How can a small protein grip a surface whose nonpolar side chains lie among charged ones? That is the problem posed by this site on a DUF465 domain-containing protein from Gammaproteobacteria, where helices and a connecting loop display leucine, valine and isoleucine beside glutamate, aspartate and lysine. The binder is a helical miniprotein of 78 residues. All structures here, and all judgments of whether an edit strengthens, weakens or maintains binding, are computed rather than measured.

Target sequence: MLGENHSLNSDFPELKDTIAALNKNDTTFAEKAKEYEELDKEIRVLELKDAPIDDEAMHQLKHDRAVLKDVLYQRLLSESK

Starting binder, the initial working design: SALLELLERFYAENSSNEDIAALLRAAIYFVRRNPSMSDRENFRKIRRYFDKFIERNPENAEELERLLRMLEDLVRSQ

A model of the two together, with the target as the first chain:
């Protein structure tokens, strides 16, 4: 049940059908969506454990998450028009 | 680097354990961001990440300590 674009569906609830379609039909989208889910979950784990890594490393992880989210969002917009 | 390769292997082997995976990803990101640092220098920082994470994650402490010892052995073998 979990692991099927939980974070992405929460971020863009109005695009759930588009997310499902692209995850099925676009290999590049599916790979990036999986990476986004993993990175988001891993960042949340680090935050719950009081982030034992230095601030710059945490900033880099959050930056990469934001980049993945934006790439995924732009692809979703192009498909949903 | 030998350290990065071992960290990546550990990540693949532990991807189903959210806590261990999160620490390993953070360590991998640190090493990749510091390509000019030796494995010994990188290990010194990563050891501190492991020590703090173990303190906050007692349920995984035994496995994390095992992984840390393997990383240390690799670095000392160089």
């Amino acid at each position: 049940m979990l692991g099927e674009n939980h974070s992405l569906n929460s971020d863009f609830p109005e695009l759930k059908d588009t997310i499902a379609a692209l995850n099925k039909n676009d290999t590049t989208f599916a790979e990036k969506a999986k990476e986004y889910e993993e990175l988001d979950k891993e960042i949340r784990v680090l935050e719950l454990k009081d982030a034992p890594i230095d601030d710059e490393a945490m900033h880099q992880l959050k930056h990469d998450r934001a980049v993945l989210k934006d790439v995924l969002y732009q692809r979703l917009l192009s498909e949903s028009k | 680097s030998a350290l990065l390769e071992l960290l990546e292997r550990f990540y693949a082997e532990n991807s189903s354990n959210e806590d261990i995976a999160a620490l390993l990803r953070a360590a991998i990101y640190f090493v990749r961001r510091n390509p000019s640092m030796s494995d010994r220098e990188n290990f010194r920082k990563i050891r501190r990440y492991f020590d703090k994470f173990i303190e906050r994650n007692p349920e995984n402490a035994e496995e994390l300590e095992r992984l840390l010892r393997m990383l240390e052995d690799l670095v000392r073998s160089q």

The first candidate combines alanine 22 to valine with arginine 25 to leucine, and comes out behind in the prediction. On the binder's second helix, Ala22 rests against target Glu42, Val45 and Leu46, while Arg25 forms salt bridges with target Glu38 and Glu42 and lies along Leu39 and Leu61. The variant cannot be placed reliably on the target. Crowding, lost charge pairing or both could be responsible.

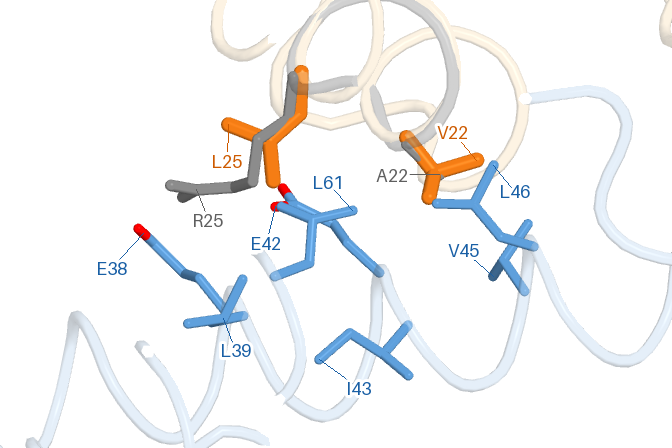
Alanine 22 to valine and arginine 25 to leucine are overlaid on the earlier pose, with old side chains gray, new ones orange, and target residues including Glu38, Glu42 and Leu46 blue. These views use one predicted model apiece and draw its polar contacts as dashes; the discussion ignores those that don't recur across predictions.

Alanine 22 to glutamate makes the binder far less likely to bind, by the model. No dependable pose emerges, but the edit plausibly forces a longer, negative side chain against the target's nonpolar Val45 and Leu46 and its like-charged Glu42.

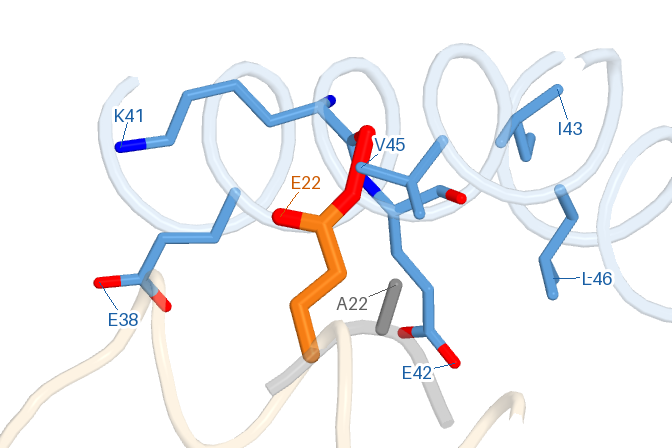
Alanine 22 to glutamate is shown with target Glu42, Val45 and Leu46.

With alanine 22 to leucine, predicted affinity decreases, and the binding geometry is again uncertain. Leucine should suit the chemistry of target Val45 and Leu46, so its size is the likelier obstacle.

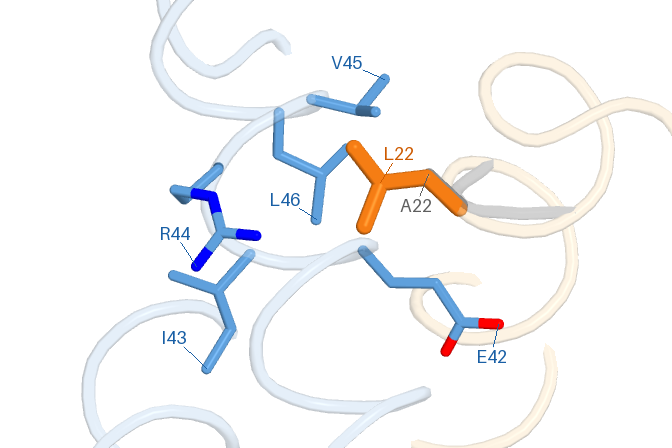
Alanine 22 to leucine is overlaid on the earlier pose beside target Glu42, Val45 and Leu46.

Arginine 33 to asparagine leaves predicted affinity about the same. Farther along the second helix, Arg33 leans on target Glu56, whereas asparagine only grazes target Gln60. Binder Tyr49 gains packing against target Asp54 as binder Tyr29 loses it against Gln60. The long arginine appears dispensable, but the edit is not kept.

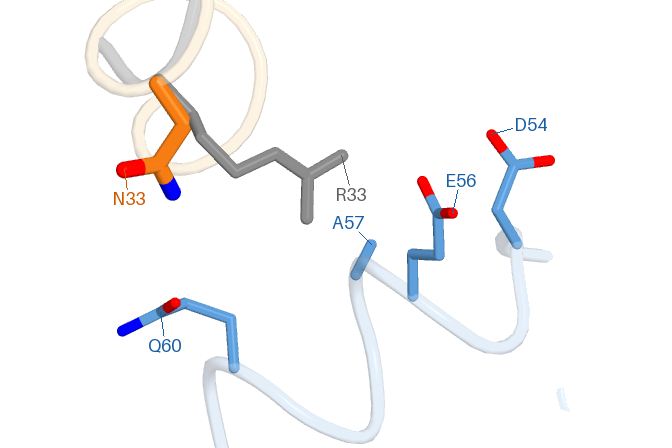
Arginine 33 to asparagine appears near target Glu56, Ala57 and Gln60.

A candidate pairing arginine 33 to proline with phenylalanine 53 to leucine scores below the working design. Before the edits, Arg33 meets target Glu56, and Phe53 on the third helix covers target Lys49 and Pro52; afterward, the contacts are unresolved. Proline can disrupt a helix and leucine lacks a broad aromatic face, so either might be at fault.

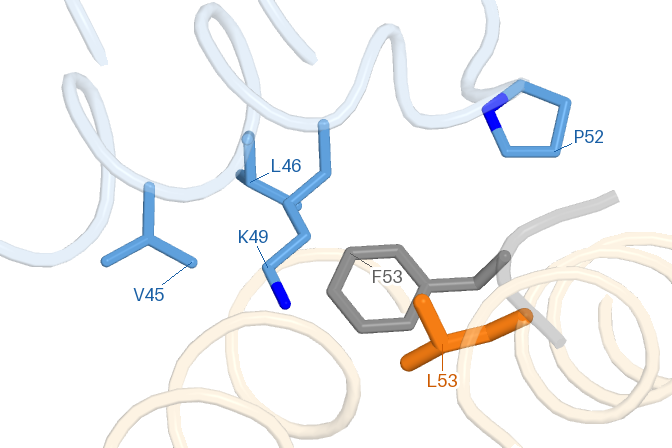
Phenylalanine 53 to leucine is shown with target Val45, Leu46, Lys49 and Pro52.

Tyrosine 29 to arginine, together with asparagine 57 to isoleucine, comes out behind in the prediction. The second helix's Tyr29 lies against target Gln60, Leu61 and Asp64 and hydrogen-bonds to that aspartate, while Asn57, in a binder loop, touches target Lys49. Losing a ring that both packs and hydrogen-bonds could be costly, but the variant has no trustworthy pose and the edits cannot be separated.

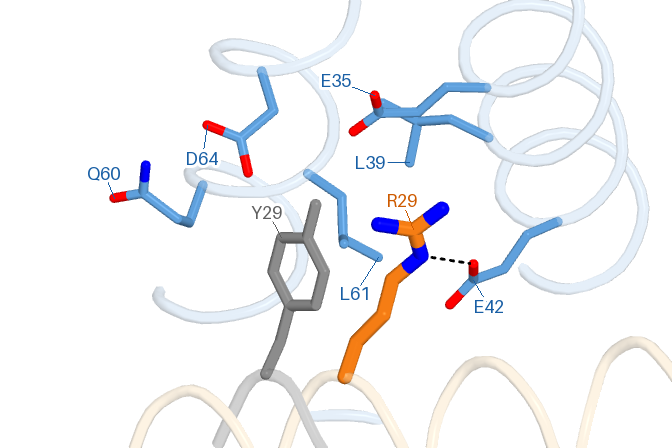
Tyrosine 29 to arginine appears with target Gln60, Leu61 and Asp64.

Phenylalanine 10 to leucine with asparagine 42 to leucine scores about level with the working design. These positions, on the binder's first and third helices, make no persistent target contact before or after. Binder Arg33 gains a hydrogen bond to target Gln60, and binder Glu59 a salt bridge to target Lys49, without evident benefit. The starting sequence remains the working design.

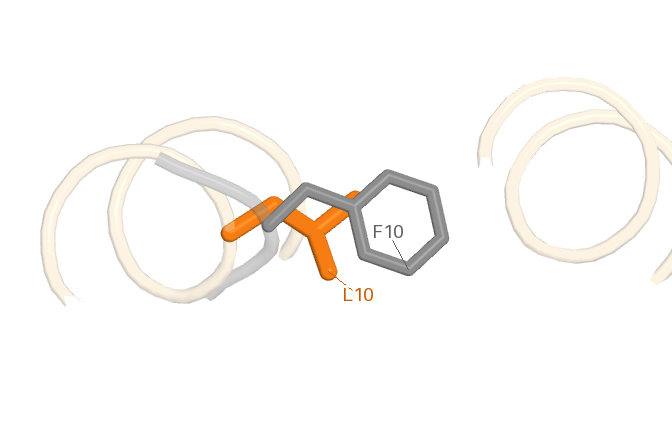
Phenylalanine 10 to leucine is shown with no target residue close enough to draw.

With asparagine 57 to serine, predicted affinity increases. The smaller loop residue still touches target Lys49. Binder Glu59 now pairs with that lysine, while binder Lys45 loses its salt bridge to target Asp54. Serine may let the loop settle more comfortably, but the Glu59 bridge also appeared in the previous candidate, so the contacts do not fully explain the gain. The edit is carried forward.

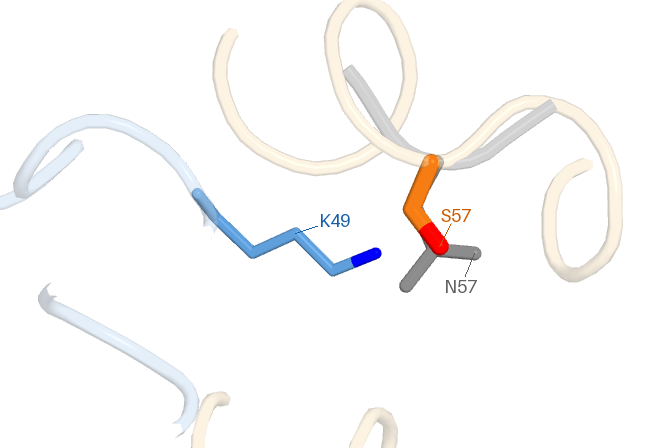
Asparagine 57 to serine is shown beside target Lys49.

Aspartate 19 to alanine leaves the binder less likely to bind, by the model. From the second helix, Asp19 forms a salt bridge with target Lys49; alanine merely brushes target Val45. Binder Phe53 also loses contact with Val45, although binder Lys45 regains its bridge to target Asp54. In this setting, the lost pairing and packing seem to outweigh that recovery, and Asp19 stays.

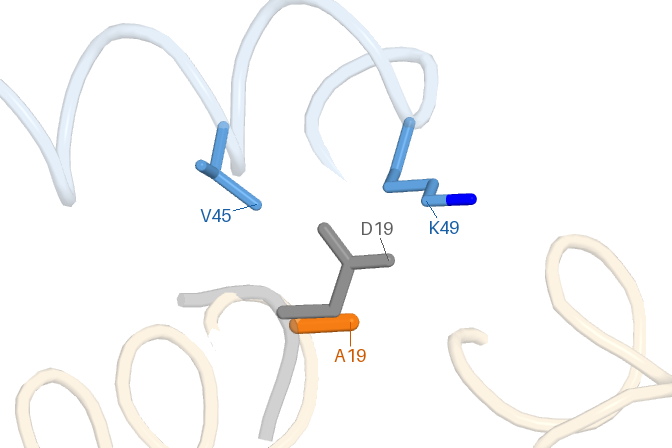
Aspartate 19 to alanine appears with target Val45 and Lys49.

Alanine 21 to lysine plus alanine 22 to phenylalanine comes out far behind in the prediction. Binder Ala21 only skims target Glu42, whereas Ala22 nestles against Glu42, Val45 and Leu46. The variant finds no convincing placement. Earlier edits at position 22 point toward the bulky ring, though the lysine may contribute.

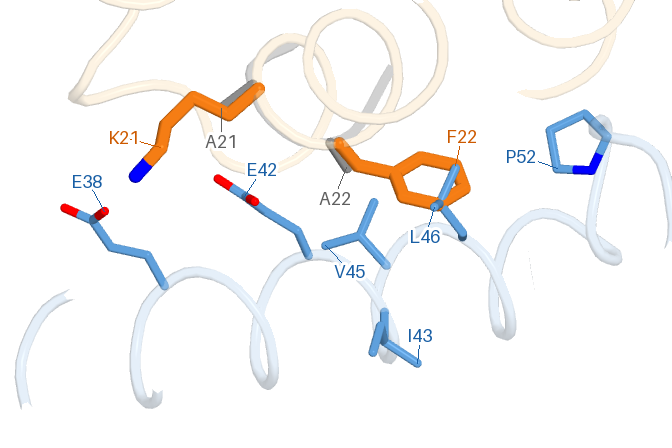
Alanine 21 to lysine and alanine 22 to phenylalanine are overlaid on the earlier pose near target Glu42, Val45 and Leu46.

Tyrosine 11 to arginine scores below the working design. Tyr11 reaches from the binder's first helix to lie against target Glu42 and hydrogen-bond to it; with arginine, the pose is uncertain. A positive charge looks attractive beside a glutamate, but it apparently cannot replace the fit of a rigid ring and its hydroxyl.

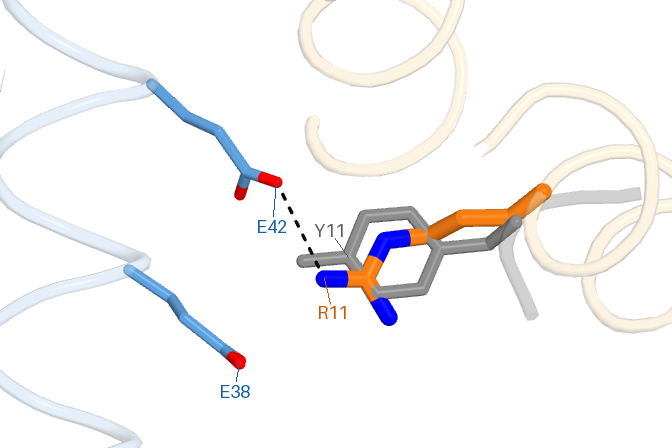
Tyrosine 11 to arginine is shown with target Glu38 and Glu42.

Glutamate 18 to valine scores far above the working design. Early in the second helix, Glu18 touches target Lys41 and Val45 and forms a salt bridge with the lysine. Valine keeps both neighbours and adds target Glu42, while giving up that bridge; binder Asp19 also loses its bridge to target Lys49. Charged side chains have nonpolar stems, and covering these while removing a negative charge near Glu42 may be worth more than exposed ion pairs. Val18 joins the working design.

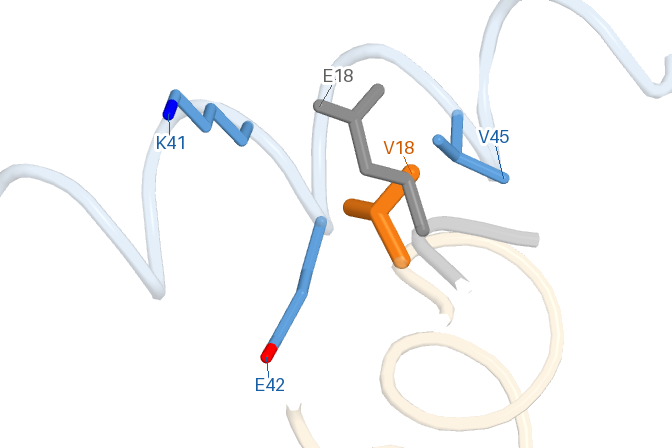
Glutamate 18 to valine appears with target Lys41, Glu42 and Val45.

Arginine 56 to lysine with leucine 68 to alanine comes out ahead in the prediction. On the third helix, lysine preserves arginine's packing and backbone-involving hydrogen bonds with target Lys49 but leaves target Pro52. Position 68, on the fourth helix, has no lasting target contact either way. Elsewhere, binder Ala26, Phe30 and Tyr49 gain contact with target Leu46, Asp54 and Pro52, respectively, while Tyr49 loses a hydrogen bond to Asp54 and binder Phe53 parts from Leu46. This suggests a resettled interface, for which neither edit can take sole credit. Both are kept.

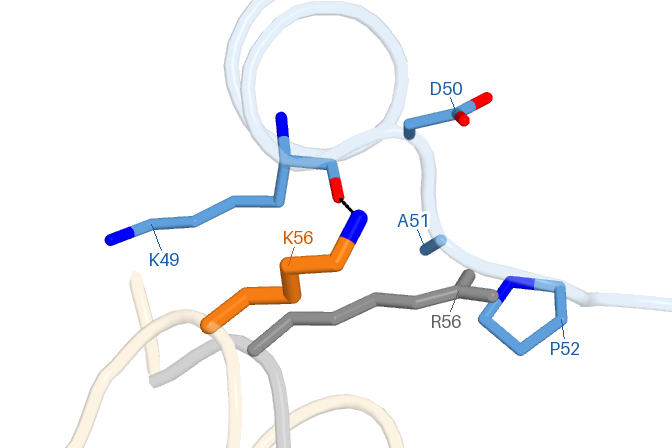
Arginine 56 to lysine is shown with target Lys49, Asp50 and Pro52.

After leucine 64 to isoleucine, predicted affinity is essentially unchanged. Neither side chain engages the target consistently from the binder's fourth helix, which probably explains the tolerance. The working design retains leucine.

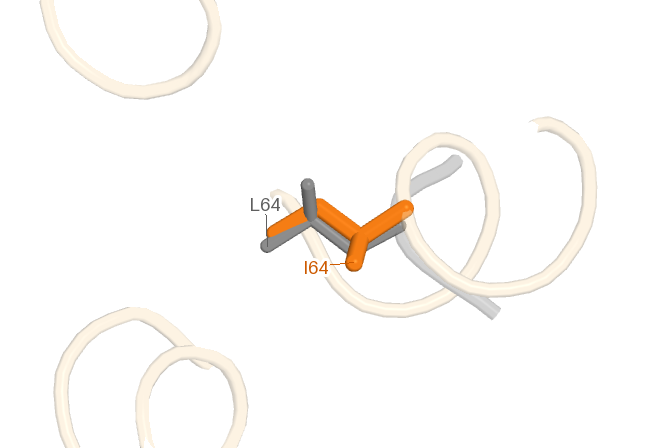
Leucine 64 to isoleucine is shown with no target residue near enough to draw.

Alanine 22 to leucine, now made in the current working design, is far less likely to bind, by the model. Alanine's contacts with target Glu42, Val45 and Leu46 give way to an unresolved pose. The intervening edits seem to have opened no extra room here.

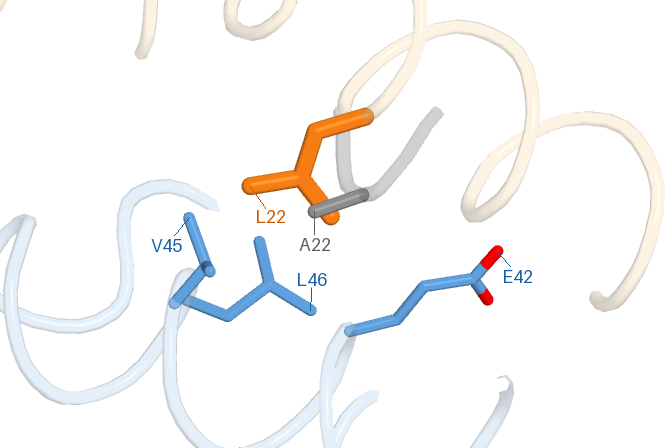
Alanine 22 to leucine appears with target Glu42, Val45 and Leu46.

With alanine 22 to methionine and lysine 52 to leucine, predicted affinity decreases sharply. The edits replace the alanine facing target Glu42, Val45 and Leu46 and a third-helix lysine resting on target Pro52, and no reliable complex results. Even flexible methionine may be too large, although the edit to binder Lys52 could share the blame. Neither is kept.

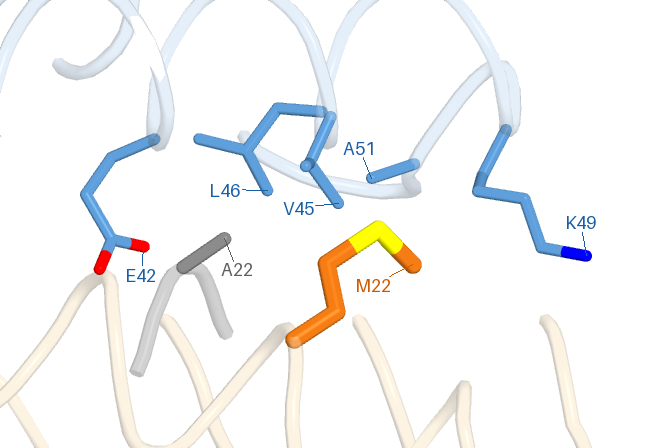
Alanine 22 to methionine is shown with target Glu42, Val45 and Leu46.

The best design overall carries glutamate 18 to valine, arginine 56 to lysine, asparagine 57 to serine and leucine 68 to alanine. It comes out far ahead of the start in the prediction, with a confidently modelled interface.

Final sequence: SALLELLERFYAENSSNVDIAALLRAAIYFVRRNPSMSDRENFRKIRRYFDKFIEKSPENAEELERLARMLEDLVRSQ

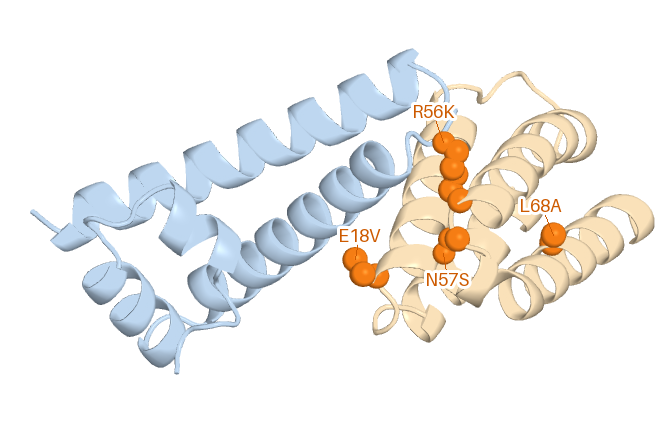
The whole final complex shows the target in pale blue and the binder in pale orange, with side chains that differ from the start as orange spheres.

Against this target, the predictions favor a binder whose second helix lies close to target Glu42, Val45 and Leu46, with a compact nonpolar valine at position 18 and a tiny alanine at 22. They favor keeping tyrosines that both pack and hydrogen-bond: Tyr11 at target Glu42 and, less certainly, Tyr29 at target Asp64. Binder Arg25 pairs with Glu42, while binder Tyr49, Lys52 and Phe53 cover the target's loop and the adjoining helix end, though none of these is tested alone. Around target Lys49, the preferred binder has a small polar serine at 57, alongside Lys56 and Glu59, and retains Asp19, whose salt bridge is absent from the final model.

The predictions most clearly disfavor a larger side chain at binder position 22, whether charged or nonpolar. They also caution against choosing residues by opposite charge alone, since tyrosine is preferred to arginine at 11, and valine to glutamate at 18.